How does a binder grip a surface that is greasy and negatively charged at once? This site, on a bacterial DUF732 domain-containing protein, is largely helical, and it sets leucines and aromatic rings beside aspartates and a glutamine. Nonpolar groups favor burial, whereas charged and polar groups pay for losing water unless they find new partners.

The target sequence is: MFTMLSVALLPAMSAPPSHADDHAVFSPAPGVVCGHKVCVDKQGISFGLTALYLGDQAQDKLLSEGLVNLTEFTLDNGIFCDTKQQLCYLDRYFDAHGQRSPVSEKYTAMLFG

The binder is a 123-residue nanobody, and its starting sequence is: QVQLVESGGALVQPGGSLRLSCAASGFTFSDYIMRWYRQAPGKEREWVAGILDNPTLISYEDSVKGRFTISRDDARNTVYLQMNSLKPEDTAVYYCAARFVRPSIGVRGVTYWGQGTQVTVSS

A model of the two together, with the target as the first chain:
């Protein structure tokens, strides 16, 4: 009598970071913001800063994602930044009228001055 | 061909100081993040410190903060580790490593390693 133990593959779902969870991001140097997987500066996503502050494995994972636009990003706390506009917003979503969320003064100043 | 050659390892007493050097060749040094790692006998290799191509951007492992200082001299293709207030737990082979700061997207990054230099801290 053979009992087959099925290994259920749980979906790789993580809860989105809470908007108020500043624990999810940190600033290791002036003008640099890091989340769990990526570091950014005023030029955008930085593979060098990611390797320096988060390690080679983090850089390798970031490279493997094949990102084509490094100038827009959402931080782990939900803050969305557009380096071409030099603004960060409270989240990445648009409202029903197509308008951006309010500007995050904290992260705009931290990245863009 | 890429070469990283560490030097400066020695036997020192607790509380002593050492300066390690890593001379690099075979690549454009100013395009690379430089790091120090260490490996104690029977343990996994662990990261110690890193310095970006911008030499003001530096990171340290918590146990060495305030005691170790990483620096680079791009004119001499050399990265340094100044180690002060050395403890027996700092005993290890110290390795220099180099990684391209701006690798191609979708291409796995490559880390180059030196052969290591032995640091021993004991009475």
């Amino acid at each position: 009598m053979f009992t087959m133990l099925s290994v259920a593959l749980l979906p790789a779902m993580s809860a989105p970071p809470s908007h108020a969870d500043d624990h999810a991001v940190f600033s290791p140097a002036p003008g640099v913001v890091c989340g769990h997987k990526v570091c950014v500066d005023k030029q955008g996503i930085s593979f060098g800063l990611t390797a320096l502050y988060l390690g080679d494995q983090a850089q390798d994972k970031l490279l493997s994602e094949g990102l084509v636009n490094l100038t827009e990003f959402t931080l782990d706390n939900g803050i969305f930044c557009d380096t071409k506009q030099q603004l960060c917003y409270l989240d990445r979503y648009f409202d029903a009228h197509g308008q951006r969320s309010p500007v995050s003064e904290k992260y705009t100043a931290m990245l863009f001055g | 061909q890429v070469q990283l050659v560490e030097s400066g390892g020695a036997l020192v007493q607790p509380g002593g100081s050492l300066r390690l050097s890593c001379a690099a060749s075979g690549f454009t040094f100013s395009d690379y993040i430089m790091r120090w790692y260490r490996q104690a006998p029977g343990k996994e290799r662990e990261w110690v410190a890193g310095i970006l191509d911008n030499p003001t951007l530096i990171s340290y492992e918590d146990s060495v903060k305030g005691r170790f200082t990483i620096s680079r001299d791009d004119a001499r293709n050399t990265v340094y580790l100044q180690m002060n207030s050395l403890k027996p737990e700092d005993t290890a082979v110290y390795y220099c490593a180099a990684r391209f700061v701006r690798p191609s997207i979708g291409v796995r990054g490559v880390t180059y390693w030196g052969q290591g230099t032995q640091v021993t801290v004991s009475s």

All structures and outcomes here are computed predictions, and none has been confirmed by experiment. Residues are numbered sequentially along each chain, not by an antibody scheme. Each step makes one mutation in the current lead, the best design so far, and is judged against it.

## Step 1: Arg99Asn

What happens when Arg99Asn puts a short, neutral amide into the binder's third complementarity-determining loop, CDR3?

Result: Predicted binding is reduced. Arg99 lies against the target's Asp56 and Gln59, forms salt bridges with Asp56 and Asp60, and hydrogen-bonds to Gln59. The variant has no reliable pose, so its contacts are unknown, but asparagine probably lacks the reach and charge to serve this acidic patch. Arg99 stays.

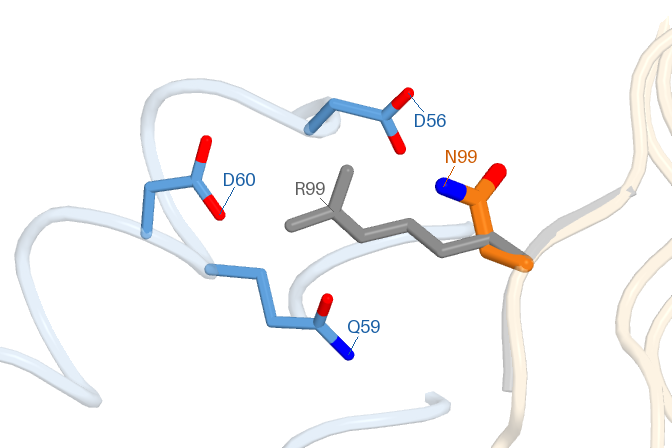
Arg99Asn is laid onto the earlier pose, with the old side chain gray, the new one orange, and target residues Asp56, Gln59 and Asp60 blue. Here and below, any dashes link polar atoms that lie close in one sampled model; the text counts only contacts that most of the models share.

## Step 2: Arg35Asn

How does the same exchange fare in CDR1, as Arg35Asn?

Result: It brings a large predicted gain. Arg35 forms a salt bridge with the target's Asp56 and a hydrogen bond to the backbone of its Ala51. Asn35 makes no consistent contact, but the binder's framework residue Tyr37 now hydrogen-bonds to Asp56. Perhaps the long arginine crowds this region, and removing it lets neighbors settle better. An attractive contact need not be a net benefit. Asn35 is carried forward.

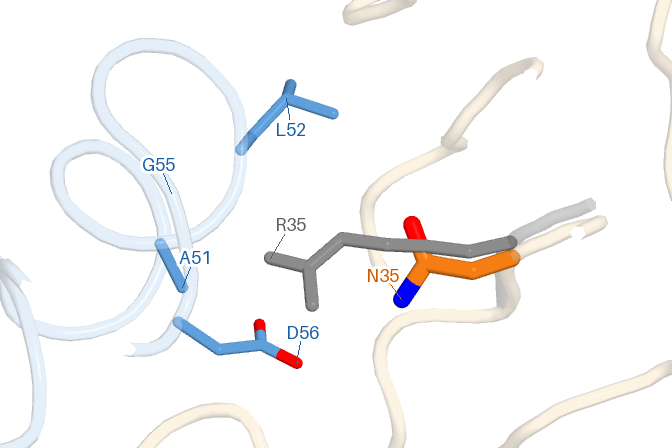
Arg35Asn is shown with target residues Ala51, Leu52, Gly55 and Asp56.

## Step 3: Ile33Gln

What does Ile33Gln do, trading a hydrocarbon side chain in CDR1 for a polar one?

Result: The mutation is predicted to be severely damaging. Ile33 rests on the target's Gly48, while the glutamine variant cannot be placed on the target with confidence. A likely reason is that an amide is costly to bury against this nonpolar stretch of helix. The current lead is unchanged.

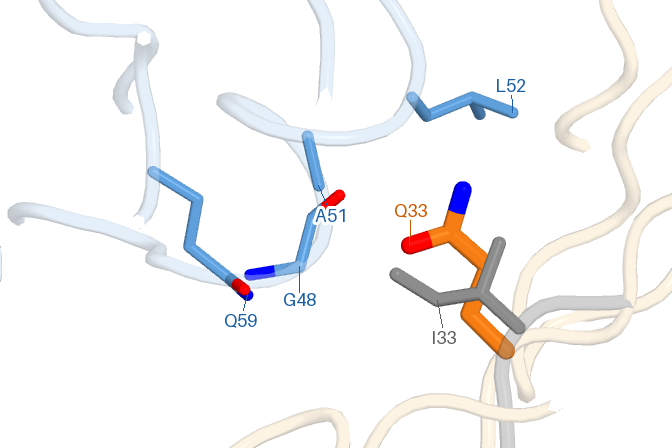
Ile33Gln appears beside the target's Gly48, Ala51, Leu52 and Gln59.

## Step 4: Ile33Leu

And Ile33Leu, which keeps the same atoms but moves the branch?

Result: Predicted affinity is higher. Where isoleucine meets the target's Gly48, leucine lies against its Ala51 and Leu52. Elsewhere, the backbone of the binder's Phe100 gains a hydrogen bond to the target's Gln59, and the binder's Pro103 loses its contact with that glutamine. Branching farther from the backbone seems to bring the methyl groups to a better nonpolar surface. Leu33 joins the current lead.

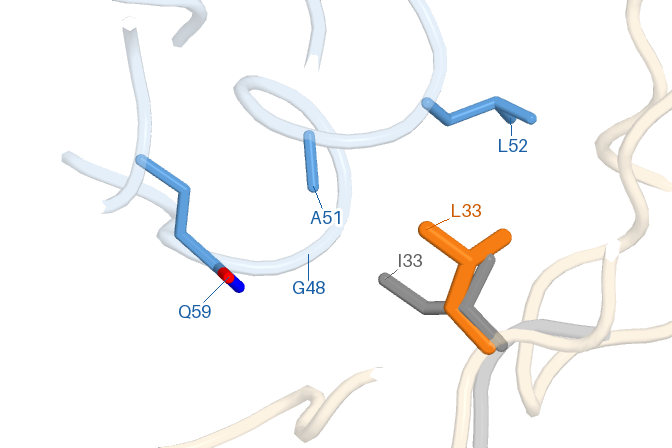
Ile33Leu is drawn with target residues Gly48, Ala51, Leu52 and Gln59.

## Step 5: Leu33Pro

What follows when Leu33Pro closes this CDR1 side chain into a ring?

Result: There is a large predicted loss. Proline keeps no steady hold where leucine touches the target's Ala51 and Leu52, and the pose shifts. The binder also loses the backbone hydrogen bonds from Phe100 to target Gln59 and from Val101 to target Gly48, although Val101 picks up contact with target Leu63. Proline's short reach and constrained backbone may both contribute. Leu33 is retained.

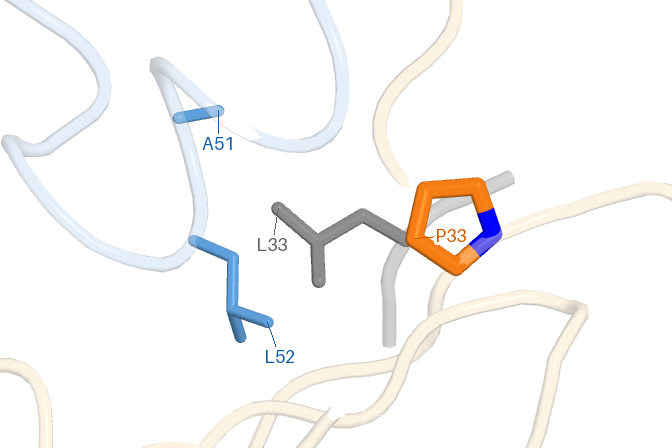
Leu33Pro is seen next to the target's Ala51 and Leu52.

## Step 6: Gly50Lys

How does CDR2 respond when Gly50Lys adds a long, positively charged side chain?

Result: Predicted binding is greatly reduced. Gly50 only grazes the target's Leu52, whereas lysine presses on its Ala51 and Leu52 and forms a salt bridge with Asp56. The binder's Ile105 also gains contact with target Leu67. However, the binder's Leu33 loses target Ala51 and Leu52, and its Ser59 loses target Tyr53. Lysine appears to take space that Leu33 uses better, so Gly50 stays.

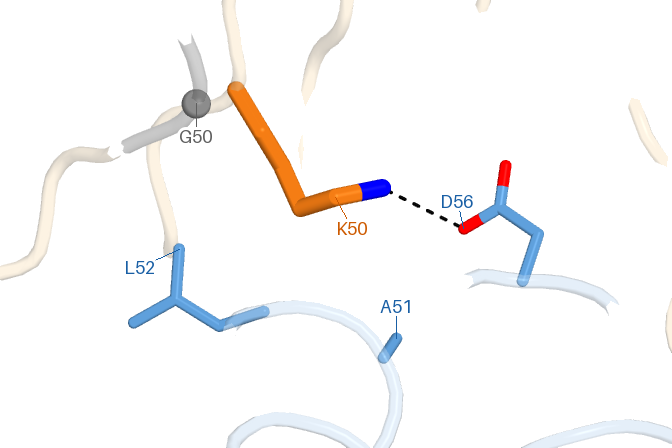
Gly50Lys is shown with target residues Ala51, Leu52 and Asp56.

## Step 7: Ile51Leu

What comes of swapping isomers at the next CDR2 position, with Ile51Leu?

Result: Predicted affinity is lower. Either residue merely brushes the target's Leu52, and the differences lie elsewhere. The binder's Leu57 gains contact with target Leu49, but the binder's Leu52 parts from the target's Leu52, and Val101 loses its backbone hydrogen bond to target Gly48. Position 51 may act indirectly, by supporting the shape of its loop. The current lead keeps isoleucine.

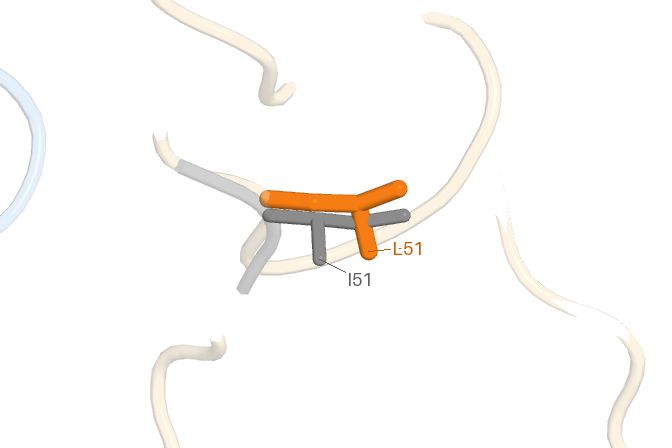
Ile51Leu is shown with no target residue near enough to draw.

## Step 8: Pro103Phe

What if Pro103Phe places an aromatic ring in CDR3?

Result: The change is predicted to be damaging. Pro103 sits against the target's Phe47 and Leu63, which phenylalanine, though larger, hardly touches. The backbone hydrogen bonds from the binder's Phe100 and Val101 to target Gln59 and Gly48 disappear too. Proline plausibly holds the loop in a shape that presents those backbone groups, and it is kept.

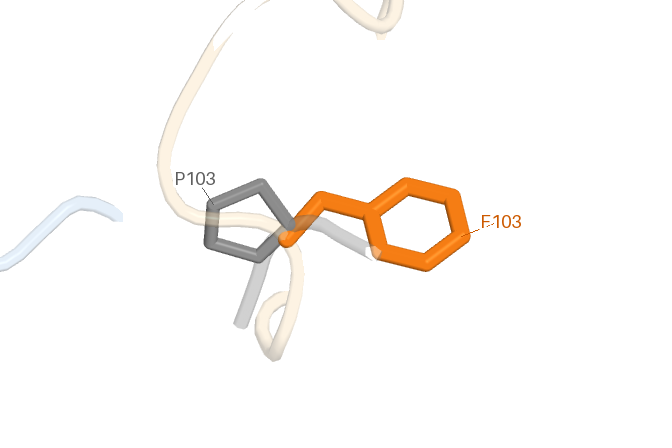
Pro103Phe is shown with the old binder laid onto the new pose and no target residue close enough to draw.

## Step 9: Leu33Val

How does a smaller hydrophobic residue serve in CDR1, as Leu33Val?

Result: Predicted affinity is much lower. Valine still meets the target's Leu52, but it touches Gly48 in place of Ala51. Like isoleucine, it branches close to the backbone, and it is also a carbon smaller. Taken together, the variants at this position suggest that length and shape matter alongside nonpolar character. Leu33 remains.

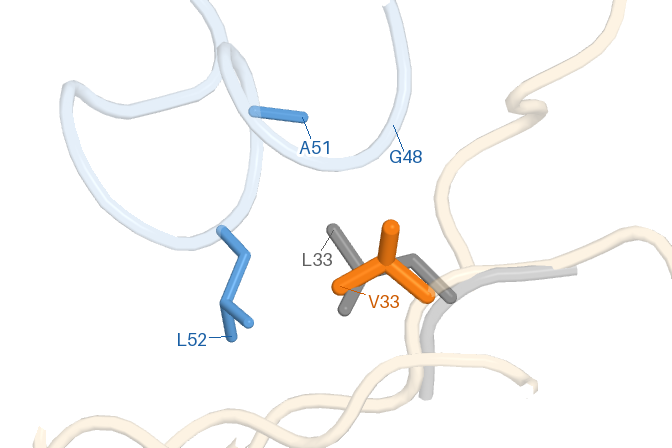
Leu33Val appears with the target's Gly48, Ala51 and Leu52.

## Step 10: Ser59Val

What is the effect of Ser59Val, which makes a small polar CDR2 residue hydrophobic?

Result: The predicted loss is large. Serine and valine both lie against the target's Leu52 and Tyr53, so the contacts do not explain the difference. The space may be too tight for a branched group, or the hydroxyl may be useful in facing water. Ser59 is retained.

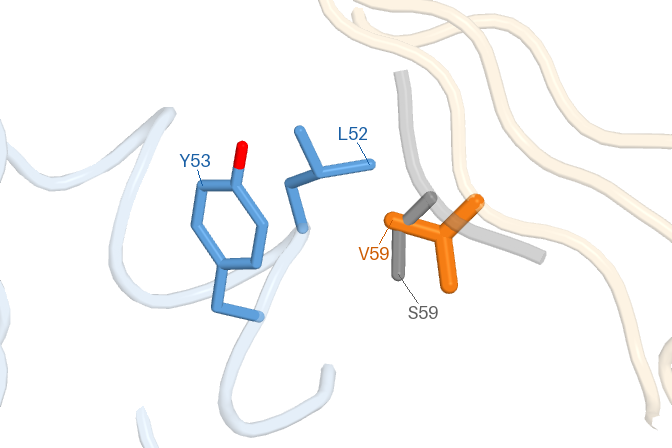
Ser59Val is drawn beside target residues Leu52 and Tyr53.

## Step 11: Arg99Ser

Where does Arg99Ser, with its small hydroxyl side chain in CDR3, leave the design?

Result: Predicted binding is sharply reduced. In the current lead, Arg99 pairs with the target's Asp56 and Asp60 and hydrogen-bonds to Gln59. No trustworthy pose emerges with serine, which is presumably too short to span these residues and has no charge to offer them. Arginine stays.

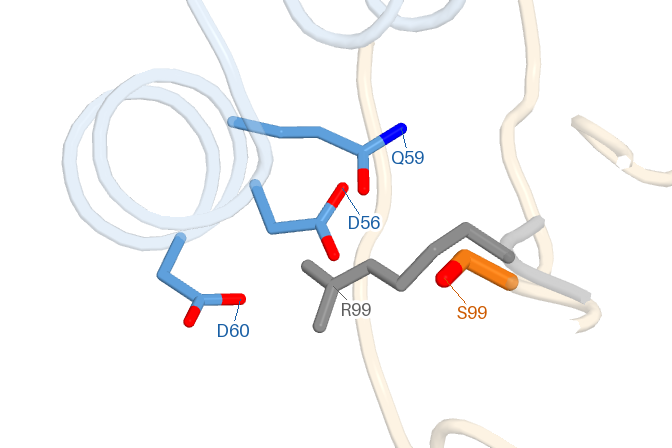
Arg99Ser is laid onto the earlier pose, with the target's Asp56, Gln59 and Asp60.

## Step 12: Leu52His

What happens when Leu52His brings an imidazole ring into the binder's CDR2?

Result: This is a predicted loss. The binder's Leu52 nestles against the target's Gly48, Leu49 and Leu52. Histidine keeps Gly48 and Leu49 but loses the target's Leu52. A flat, polar ring probably fits this aliphatic surface less well, and the current lead keeps leucine.

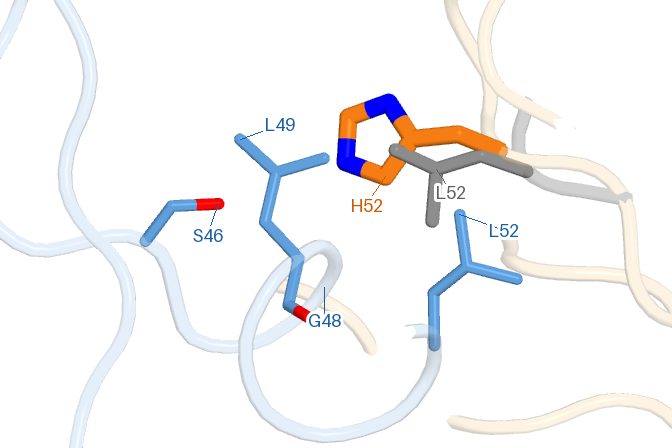
The binder's Leu52His is shown with target residues Ser46, Gly48, Leu49 and Leu52.

## Step 13: Leu57Asp

How does a negative charge fare in CDR2, introduced by Leu57Asp?

Result: It is predicted to be highly damaging. Leu57 only skims the target's Ala29, Leu49, Leu52 and Tyr53, and aspartate skims all of these but Ala29. The binder's Pro103 regains contact with target Gln59. Such modest changes do not account for the size of the loss. One possibility is that a carboxylate is poorly hydrated beside this nonpolar patch. Leu57 stays.

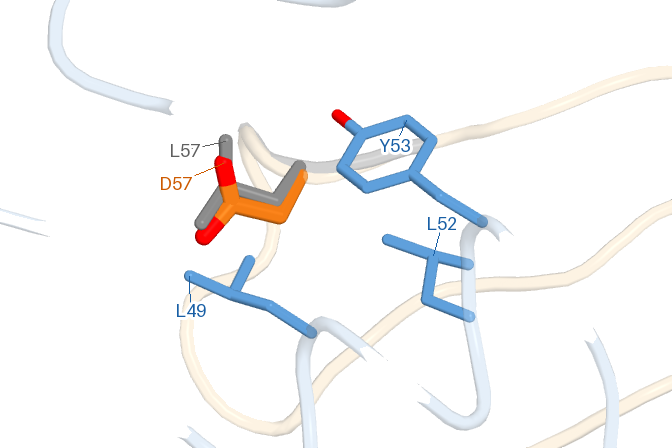
Leu57Asp is shown with the old binder laid onto the new pose, near target residues Leu49, Leu52 and Tyr53.

## Step 14: Arg99His

What about Arg99His, which gives CDR3 a different nitrogen-bearing side chain?

Result: Predicted affinity is far lower. Arginine engages the target's Asp56, Gln59 and Asp60, while the histidine variant has no dependable placement. Histidine is shorter and mostly uncharged at neutral pH. Along with asparagine and serine, it points to a need for reach, positive charge or both. Arg99 is kept.

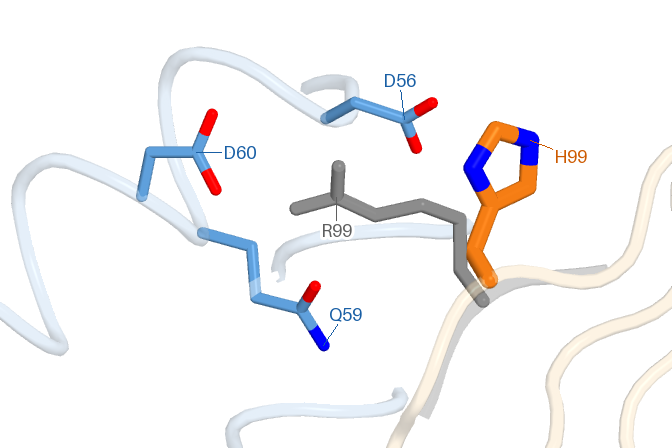
Arg99His is overlaid on the earlier pose, beside the target's Asp56, Gln59 and Asp60.

## Step 15: Ser59Leu

What does a longer hydrocarbon side chain do in CDR2, with Ser59Leu?

Result: Predicted binding is strongly reduced. Leucine contacts the target's Leu52 and Tyr53 just as serine does, but the binder's Val101 loses its backbone hydrogen bond to target Gly48. Valine at position 59 fares badly without losing that bond, so added bulk or the missing hydroxyl is the likelier common cause. Ser59 remains.

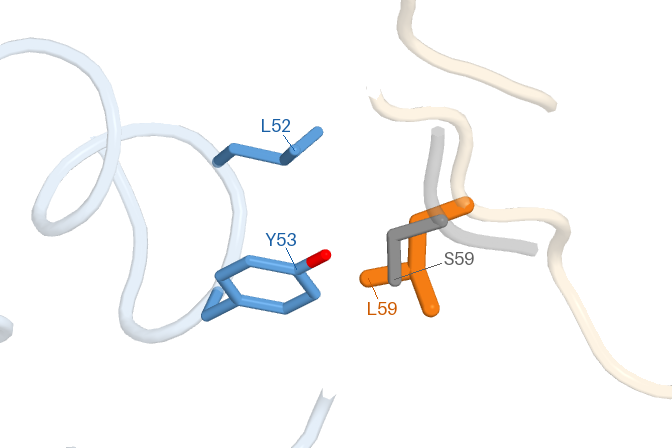
Ser59Leu appears next to target residues Leu52 and Tyr53.

## Step 16: Phe100His

How does the design respond when Phe100His puts a smaller, more polar ring in CDR3?

Result: The mutation is predicted to be advantageous. Both residues hydrogen-bond to the target's Gln59 through their backbone, so this contact does not explain the gain. Histidine may suit the local water exposure or loop shape better. His100 is carried forward.

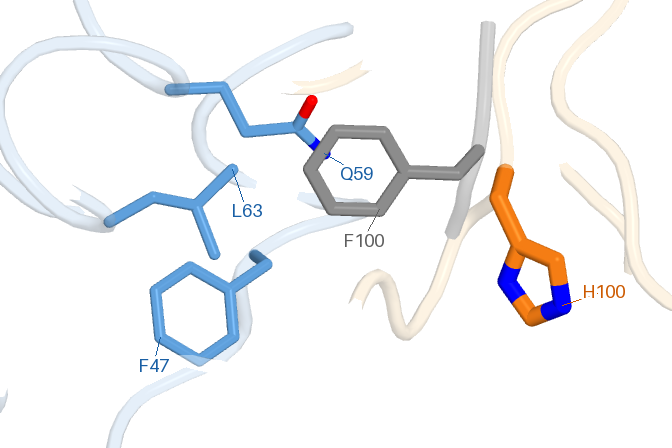
Phe100His is drawn with the target's Phe47, Gln59 and Leu63.

## What this target wants

The best design overall carries Arg35Asn, Ile33Leu and Phe100His. Its predicted binding is greatly improved over the start, and its interface is modelled with confidence.

Its sequence is: QVQLVESGGALVQPGGSLRLSCAASGFTFSDYLMNWYRQAPGKEREWVAGILDNPTLISYEDSVKGRFTISRDDARNTVYLQMNSLKPEDTAVYYCAARHVRPSIGVRGVTYWGQGTQVTVSS

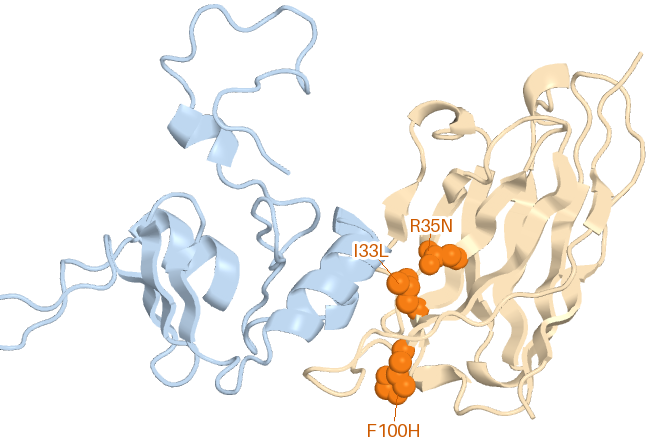
The whole final complex is shown with the target pale blue, the binder pale orange, and the side chains that differ from the start as orange spheres.

For the target's polar patch of Asp56, Gln59 and Asp60, the predictions favor a long, positive arginine at binder position 99, supported by a hydrogen bond from Tyr37. They do not favor positive charge everywhere: asparagine outranks arginine at 35, and glycine outranks lysine at 50, although both charged residues reach Asp56.

For the target's nonpolar stretch from Gly48 to Tyr53, they favor leucines at binder positions 33 and 52, a small serine at 59, and leucine over aspartate at the periphery, at 57. Isoleucine is preferred to leucine at 51, despite little direct contact.

In CDR3, they favor histidine at 100 and proline at 103, with the proline against the target's Phe47, Gln59 and Leu63. In this arrangement the backbones of the binder's His100 and Val101 hydrogen-bond to target Gln59 and Gly48, and Ile105 rests on target Gly66.

The predictions argue against short, neutral replacements for Arg99, polar groups on the nonpolar face, proline or valine at 33, and extra bulk at 50, 59 or 103. They favor judging each new contact together with whatever it displaces.